# An antibody Fv against an archaeal AbrB/MazE/SpoVT domain

The binder covers a patch of helix, strand and loop where nonpolar side chains lie among charged ones. The target is an archaeal AbrB/MazE/SpoVT family DNA-binding domain-containing protein. Every structure and verdict on binding here is computed, not measured.

Target: MNQLKRKVYKRGSSYEVTIPKSLLWNLDIEKKYCIVFKREKNKWKFKFELLKNKKEKIGELWRRVYKRGSSYETTLPLPILFNLDLKKKYFAVFDSDLSIELERGDDK

Starting Fv, the first lead: VH: EVQLQQSGAELVRAGSSVKMSCKASGYTFTYKTMNWVKQRPGQGLEWIGYIFPDSGGTKYNEKFKGKTTLTVDKSSSTAYMQLRSLTSEDSAVYFCARSRIHGWSYIIDYWGQGTTLTVSS VL: DIQMTQTTSSLSASLGDRVTISCRASQDIDNYLNWYQQKPDGTVSLLIYYADELQSGVPSRFSGSGSGTDYSLTISNLEQEDIATYFCQQSKDTPYTFGGGTKLEIK

Folding the sequences together gives this model.
């Protein structure tokens, strides 16, 4: 299994995912963060920013990073979820080029 | 202290393959991306590609696809680069270089000492 | 591919001088521009990242500036240890690409 692949959890009307720790280790754990998504050349790209720097910006979708036990989680913005079959399971795949995409899971 | 220790100089015949190593210490190997860079004598630097040790995911400069294979051994914190079908054009110093995330991209922040490859006809 | 150009291939300057090394990108790289120093013994180190951010442990006489396609590295109070070749590099898009280098010599 790809170690940057994480199951997407449905929670009410939201979809949540754990962020791979190997992406987080440059963050100061005493501060609060957002993950920022943008669409670029048919891909979704991501970066991390301090929560205190959150601002509205055209083309950027800001989501808070929550600590949950020893894990860090976020909600996926609606535009990434576009055209999902809500009856299927999904994985978020965080790529080394700082992109993210959703893969449909098998029902094995 | 971050250190990248590369394997020793290589003298090999044209047509053969070589595999060189880069042992990392002073940080968690799986949390940073490892790049490889070529420098021919008296010339500039060319980025070959990178590998993300946690996933084994790679990105190659198209110029070096088919020439190179990047791998890692997580248990020994060592990155490897294999060059195949060697020609005199492959004679160069090869660096491994670590990168960290900054904004939407990576910053190469620490370099190994380089491995000199000489390809003889 | 984004091409990086350093039109000056070599420079001579005196100790204590202020020198500026230029770098141009073939397209806007949005400040994803880094500067590297290669000493005569071949060792390479990061000086400046993201156009103007000083890497930890680098002397403050090094500074970076620029935006868009045009970037510069400035060394003030030139010292003997600054004898090196200086490369710019863009990290906006893969393949990452380097300028051809500017070799700095002290008179």
């Amino acid at each position: 299994m790809n170690q940057l692949k994480r199951k997407v959890y449905k929670r009410g009307s939201s979809y949540e995912v754990t962020i791979p720790k190997s992406l987080l280790w440059n963050l100061d754990i005493e501060k609060k963060y957002c993950i920022v998504f943008k669409r670029e050349k048919n891909k979704w790209k991501f970066k991390f920013e301090l929560l205190k720097n959150k601002k509205e910006k055209i083309g950027e979708l800001w989501r808070r990073v929550y600590k949950r036990g020893s894990s860090y989680e976020t909600t996926l913005p609606l535009p990434i979820l576009f055209n999902l079959d809500l009856k299927k399971k999904y994985f978020a795949v965080f790529d080394s080029d700082l992109s993210i995409e959703l893969e449909r899971g098998d029902d094995k | 202290e971050v250190q990248l220790q590369q394997s020793g100089a290589e003298l090999v015949r044209a047509g053969s393959s070589v595999k060189m190593s880069c042992k990392a210490s002073g940080y968690t190997f799986t949390y940073k991306t490892m790049n490889w860079v070529k420098q021919r004598p008296g010339q500039g630097l060319e980025w070959i590609g990178y590998i993300f040790p946690d996933s084994g995911g790679t990105k190659y400069n198209e110029k070096f696809k088919g020439k190179t294979t990047l791998t890692v051994d997580k248990s020994s914190s060592t990155a490897y680069m294999q060059l195949r079908s060697l020609t005199s054009e492959d004679s160069a110093v090869y660096f491994c270089a670590r990168s960290r995330i900054h904004g939407w991209s990576y910053i190469i922040d620490y370099w190994g000492q380089g491995t000199t490859l000489t390809v003889s006809s | 591919d984004i091409q990086m150009t350093q039109t000056t291939s070599s420079l001579s300057a005196s100790l204590g001088d202020r020198v500026t090394i230029s770098c141009r990108a073939s397209q806007d790289i949005d400040n994803y521009l880094n500067w590297y120093q290669q000493k005569p013994d071949g060792t390479v180190s990061l000086l400046i990242y993201y156009a103007d951010e000083l890497q930890s442990g680098v002397p403050s006489r090094f500074s970076g500036s620029g935006s868009g396609t045009d970037y510069s590295l400035t060394i003030s109070n030139l010292e003997q240890e600054d004898i090196a070749t200086y490369f710019c590099q863009q990290s906006k898009d893969t393949p990452y690409t380097f300028g051809g280098g500017t070799k700095l010599e002290i008179k």

HC and LC mark the binder's heavy and light chains, numbered sequentially; unmarked residues belong to the target. A chain label covers all substitutions joined by slashes.

Initially, HC Tyr31 and HC Asp54 meet the helix at Ser22, with HC Phe52 against Leu4, Ser22 and Ser96. In CDR-H3, HC Ile101 touches Leu23 and Leu98, HC Trp104 lies on the strands, and HC Tyr106 reaches Ser96. LC Lys92 and LC Asp93 form salt bridges with Glu40 and Lys41, respectively.

## Mutant 1

Problem: After HC Tyr31Phe/Asp54Ser/Tyr106Phe, how well is the Fv predicted to bind?

Solution: Probably far less well. No reliable pose emerges. In the current lead, HC Tyr31 rests on Ser22 and Trp25, HC Asp54 hydrogen-bonds to Ser22, and HC Tyr106 to the Ser96 backbone. Removing hydroxyls and a carboxylate may cost those bonds, but the effects are inseparable.

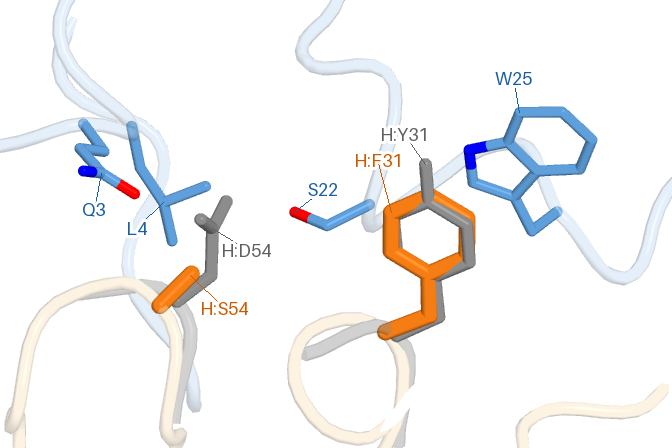
HC Tyr31Phe/Asp54Ser overlaid on the earlier pose, with old side chains gray, new ones orange, and target Leu4, Ser22 and Trp25 blue. Only one of the repeated predictions is pictured each time, with dashes for its possible hydrogen bonds; only those that persist from model to model count as bonds in the text.

## Mutant 2

Problem: Briefly, what does HC Asp54Ser/Trp104Phe/Ile107Tyr do to predicted binding?

Solution: It impairs it severely, leaving no trustworthy pose. HC Trp104 normally spans Val36, Lys38, Lys45, Phe46 and Lys47, and a smaller ring may cover them poorly. However, HC Asp54 also changes, as does HC Ile107, which had no stable contact.

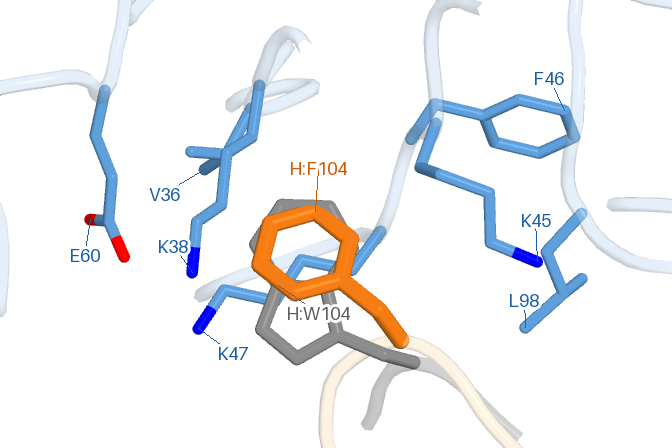
HC Trp104Phe beside Val36, Lys38, Lys45, Phe46 and Lys47.

## Mutant 3

Problem: How does HC Tyr50Asn/Arg100Ser/Ile101Met stack up against the current lead?

Solution: Behind it in predicted binding. HC Met101 keeps Leu98 but trades Leu23 for Phe48, while the other substitutions give up faint contacts. The pose shifts: LC Tyr32 gains a hydrogen bond to Glu40, and HC Trp104 a backbone bond to Lys45, but HC Phe52 loses its packing, plausibly the greater cost.

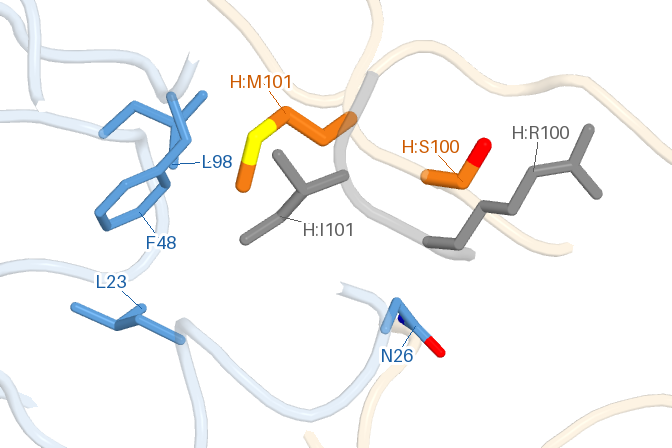
HC Ile101Met/Arg100Ser with Leu23, Asn26, Phe48 and Leu98.

## Mutant 4

Problem: Is HC Tyr50Lys/Ile101His/Trp104Glu expected to hold the target as well as before?

Solution: No, far less well, and it cannot be placed confidently. Glutamate might seem suited to the lysines around HC Trp104, but cannot replace a broad ring's packing. Polar histidine likewise seems a poor partner for Leu23 and Leu98. Neither explanation is tested alone.

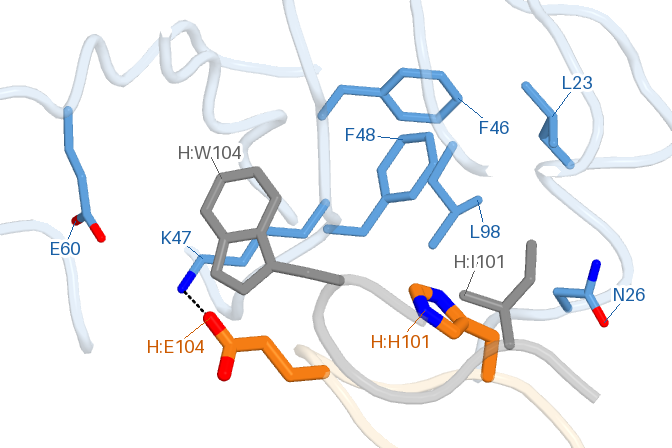
HC Trp104Glu/Ile101His near Leu23, Phe46, Lys47 and Leu98.

## Mutant 5

Problem: Is predicted binding lower or higher after HC Phe52Tyr/Ser105Gly/Tyr106Val?

Solution: Much lower, without a dependable pose. The added hydroxyl may crowd HC Phe52's site between Leu4, Ser22 and Ser96. Glycine could loosen CDR-H3 beside Leu98, and valine's side chain cannot hydrogen-bond to Ser96.

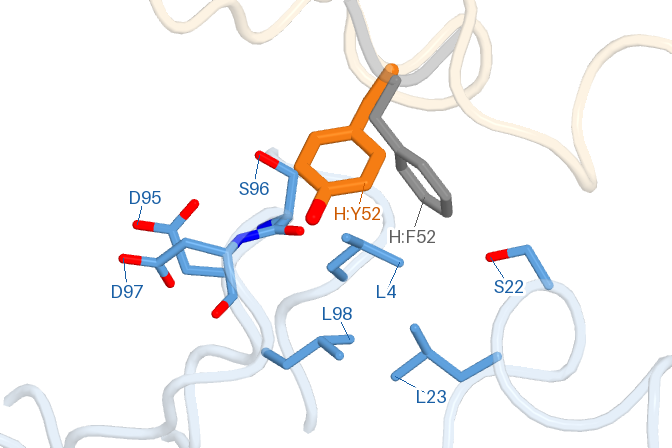
HC Phe52Tyr overlaid on the earlier pose near Leu4, Ser22 and Ser96.

## Mutant 6

Problem: Is HC Tyr106Arg predicted to be a gain-of-affinity substitution?

Solution: Yes, computed affinity improves, and this becomes the current lead. Arginine keeps the Ser96 backbone hydrogen bond without tyrosine's packing on Ser96 and Leu98, suggesting that a long donor suffices. HC Trp104 adds a backbone bond to Lys45, Trp25 exchanges HC Tyr31 for HC Ile101, and HC Lys32 loses its bond to Asn26.

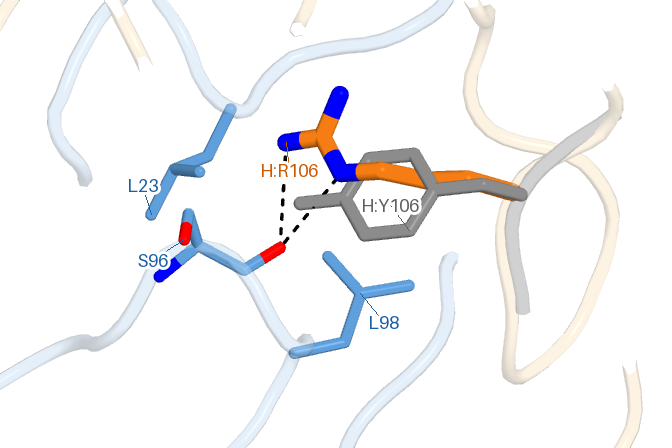
HC Tyr106Arg with Leu23, Ser96 and Leu98.

## Mutant 7

Problem: After HC Tyr31Phe/Tyr50Asp/Gly57Phe, how well is the Fv predicted to bind?

Solution: Probably less well. HC Phe31 moves from Lys21 and Ser22 to Trp25, and HC Phe57 reaches Asn2. HC Asp50 sits near the like-charged Asp97, a plausible penalty, and HC Ile101 loses Leu23. New Asp97 contacts from HC Lys59, HC Arg106 and LC Tyr96 evidently fail to compensate.

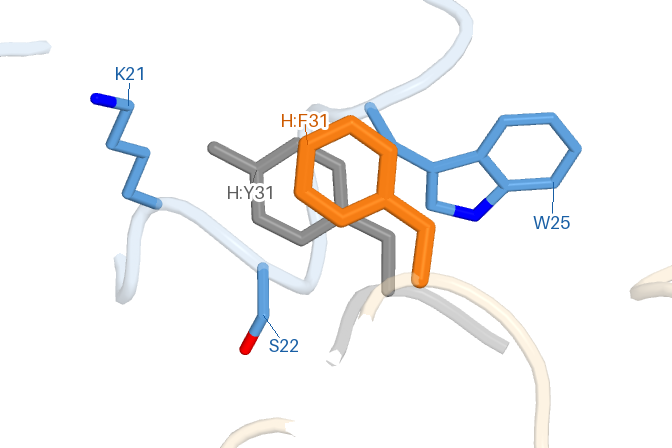
HC Tyr31Phe beside Lys21, Ser22 and Trp25.

## Mutant 8

Problem: Briefly, what does HC Phe52Trp/Ser55Ile/Arg106Thr do to predicted binding?

Solution: It impairs it greatly. The larger CDR-H2 side chains add packing, HC Trp52 on Asp95 and HC Ile55 on Gln3. Short HC Thr106, however, only grazes Ser96. The lost hydrogen bond may outweigh the added packing, though that is an inference.

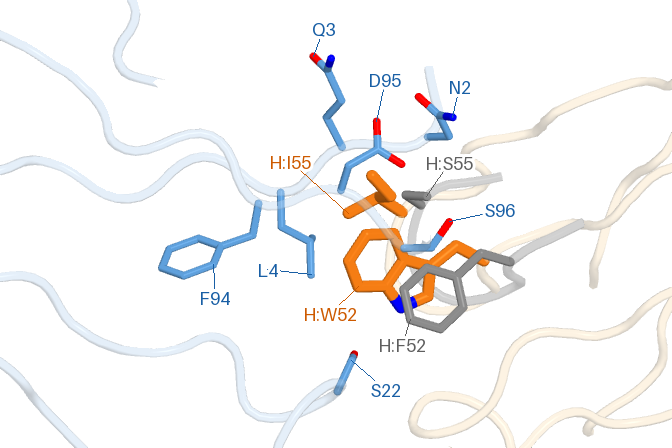
HC Phe52Trp/Ser55Ile with Gln3, Leu4, Ser22, Asp95 and Ser96.

## Mutant 9

Problem: How does HC Asp54Tyr/Gly103Ser/Arg106Gln stack up against the current lead?

Solution: Far behind in predicted binding, with no credible pose. The hydrogen-bonding partners of Ser22 and Ser96 are both replaced, one by a bulky ring and one by a shorter, neutral donor. Serine also adds bulk where HC Gly103 skims Phe46, Lys47 and Leu98. Any could be responsible.

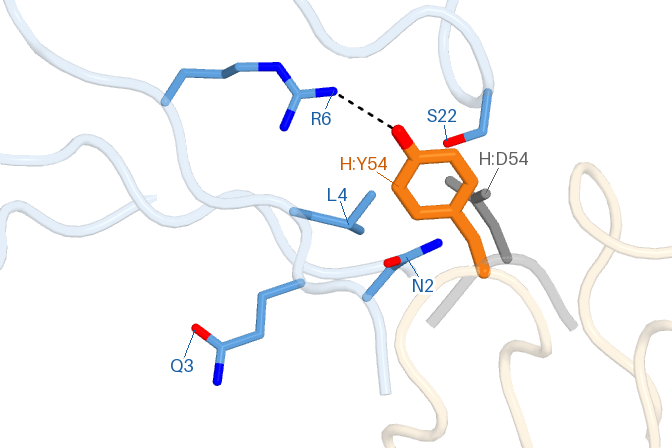
HC Asp54Tyr near Gln3, Leu4, Arg6 and Ser22.

## Mutant 10

Problem: Is HC Thr58Gln expected to hold the target as well as before?

Solution: Yes, about as well. Neither side chain at this CDR-H2 position makes a lasting target contact, which probably explains the indifference. The current lead keeps threonine.

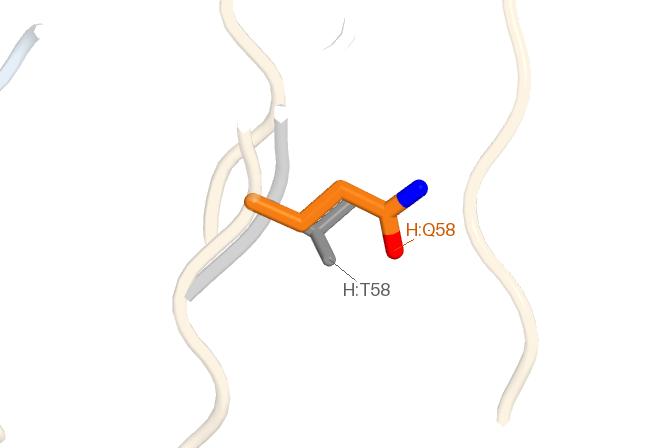
HC Thr58Gln, with no target residue near enough to draw.

## Mutant 11

Problem: Is predicted binding lower or higher after HC Thr33Ser/Trp104Phe with LC Tyr96Thr?

Solution: Much lower, and no pose is convincing. HC Thr33 only brushed Ser96 and LC Tyr96 had no persistent contact, so suspicion falls on shrinking the ring on the strands, though the others may support the binder's loops.

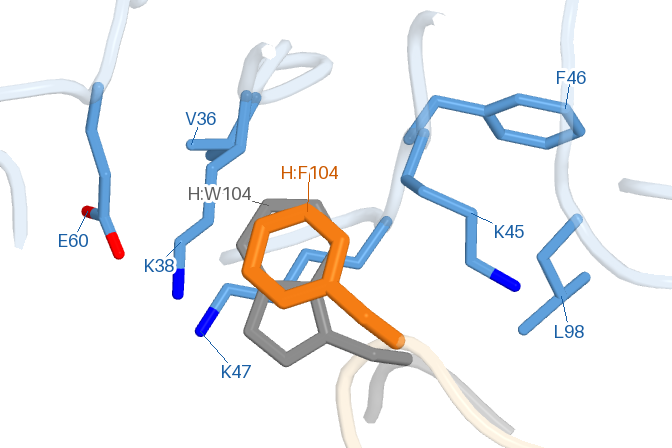
HC Trp104Phe with Val36, Lys38, Lys45, Phe46 and Lys47.

## Mutant 12

Problem: Is HC Tyr50Trp/Phe52Val/Asp54Pro predicted to gain affinity?

Solution: No, computed affinity falls. HC Trp50 turns a glancing contact into packing on Ser96 and Asp97, with a hydrogen bond to Ser96. But HC Val52 gives up Leu4, Ser22 and Leu23, and HC Pro54 touches Ser22 and Trp25 without hydrogen bonding. The pose shifts, and these losses may mask a useful tryptophan.

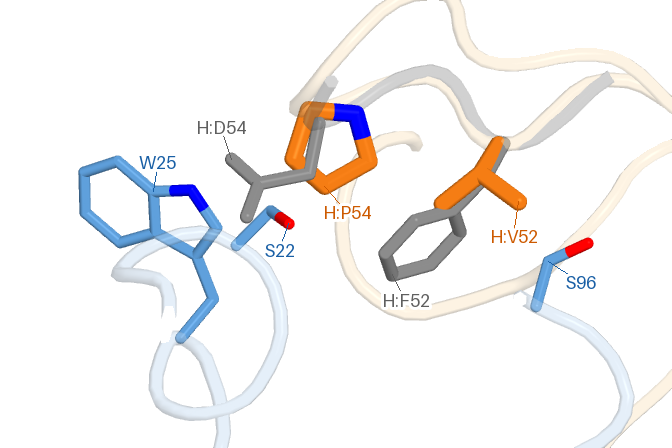
HC Asp54Pro/Phe52Val near Ser22, Trp25 and Ser96, with the old binder overlaid on the new pose.

## Mutant 13

Problem: After HC Tyr50Lys/Gly57Ser/Ile101Leu, how well is the Fv predicted to bind?

Solution: Probably far less well, with no reliable pose. Leucine branches differently from isoleucine and may fit Leu23, Trp25 and Leu98 poorly. Lysine removes the ring near Ser96 and Asp97, as in mutant 4, while HC Gly57 had no steady contact. The cause remains unresolved.

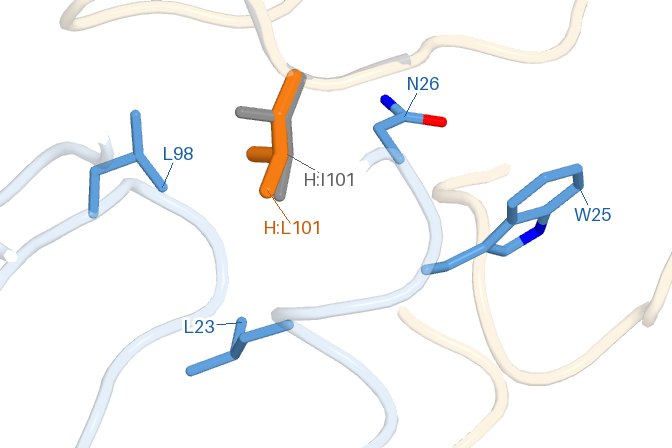
HC Ile101Leu beside Leu23, Trp25, Asn26 and Leu98.

## Mutant 14

Problem: Briefly, what does HC Trp104Phe alone do to predicted binding?

Solution: It impairs it severely, and the pose becomes uncertain. This isolates a substitution from mutants 2 and 11. The current lead apparently depends on the larger ring lying across Val36, Phe46 and the neighboring lysines, whose long stems offer nonpolar surface.

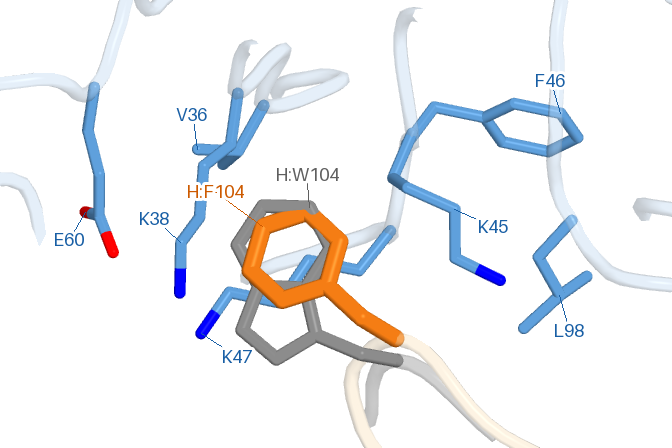
HC Trp104Phe near Val36, Lys38, Lys45, Phe46 and Lys47.

## Mutant 15

Problem: How does HC Lys32Tyr/Tyr50Trp/Thr58Val stack up against the current lead?

Solution: Ahead in predicted binding, so all three substitutions are carried forward. HC Tyr32 packs on Trp25, where lysine had no stable contact, and HC Tyr31 adds packing and a backbone hydrogen bond there as HC Ile101 lets go. HC Trp50 repeats its contacts from mutant 12, now with HC Phe52 and HC Asp54 intact, and HC Lys59 reaches Asp97. HC Val58 makes no steady contact. The aromatics are the likely contributors, but neither is isolated.

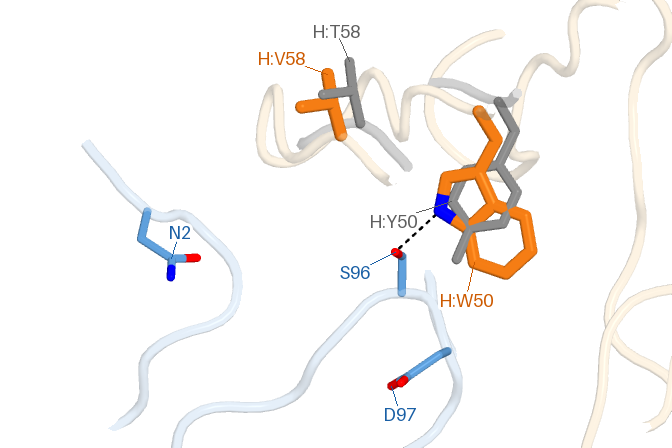
HC Tyr50Trp/Thr58Val with Asn2, Ser96 and Asp97.

## Mutant 16

Problem: On the current lead, is HC Trp104Phe expected to hold the target as well as before?

Solution: Yes, about as well, though it is not adopted. Phenylalanine loses Val36 but retains the other strand contacts and the backbone bond to Lys45. LC Asp93 loses its salt bridge to Lys41. Unlike in mutant 14, the added contacts elsewhere may now steady the pose enough to tolerate a smaller ring.

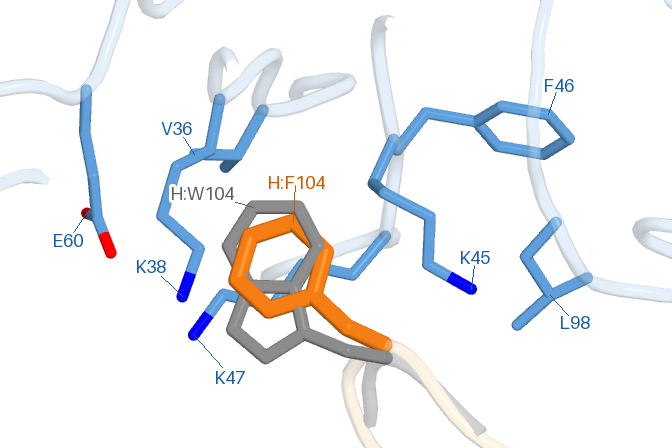
HC Trp104Phe alongside Val36, Lys38, Lys45, Phe46 and Lys47.

## The resulting design

The best design is mutant 15, carrying HC Lys32Tyr/Tyr50Trp/Thr58Val/Tyr106Arg. It has a confidently modeled interface and is predicted to bind far better than the start.

Final Fv: VH: EVQLQQSGAELVRAGSSVKMSCKASGYTFTYYTMNWVKQRPGQGLEWIGWIFPDSGGVKYNEKFKGKTTLTVDKSSSTAYMQLRSLTSEDSAVYFCARSRIHGWSRIIDYWGQGTTLTVSS VL: DIQMTQTTSSLSASLGDRVTISCRASQDIDNYLNWYQQKPDGTVSLLIYYADELQSGVPSRFSGSGSGTDYSLTISNLEQEDIATYFCQQSKDTPYTFGGGTKLEIK

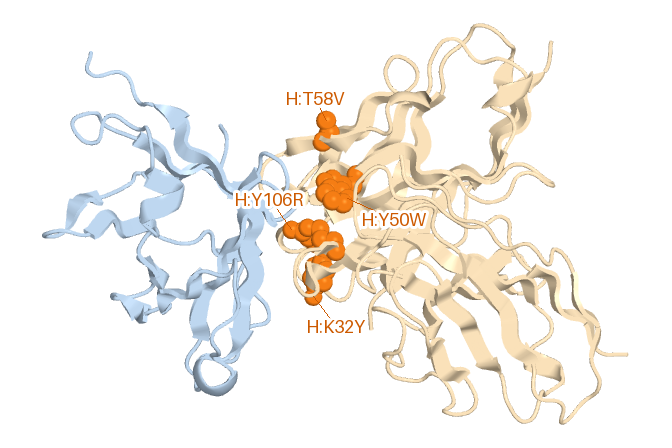
The final complex, with the target pale blue, the binder pale orange and side chains differing from the start as orange spheres.

## What this target wants

The predictions favor aromatic HC Tyr31 and HC Tyr32 against Trp25, HC Phe52 across Leu4 and the helix, and HC Asp54 hydrogen-bonding to Ser22. At the Ser96 loop they favor a large ring with a donor, HC Trp50, and a long donor, HC Arg106. Nonpolar HC Ile101 suits Leu23 and Leu98. The strands call for an aromatic at HC 104, with tryptophan safest and phenylalanine tolerated only in the strongest background. HC Lys59, LC Lys92 and LC Asp93 complement Asp97, Glu40 and Lys41, respectively.

The predictions discourage charged residues at HC 50, short side chains at HC 106, and replacing HC Phe52, HC Asp54 or HC Ile101. These warnings all come from combined substitutions, so each remains tentative.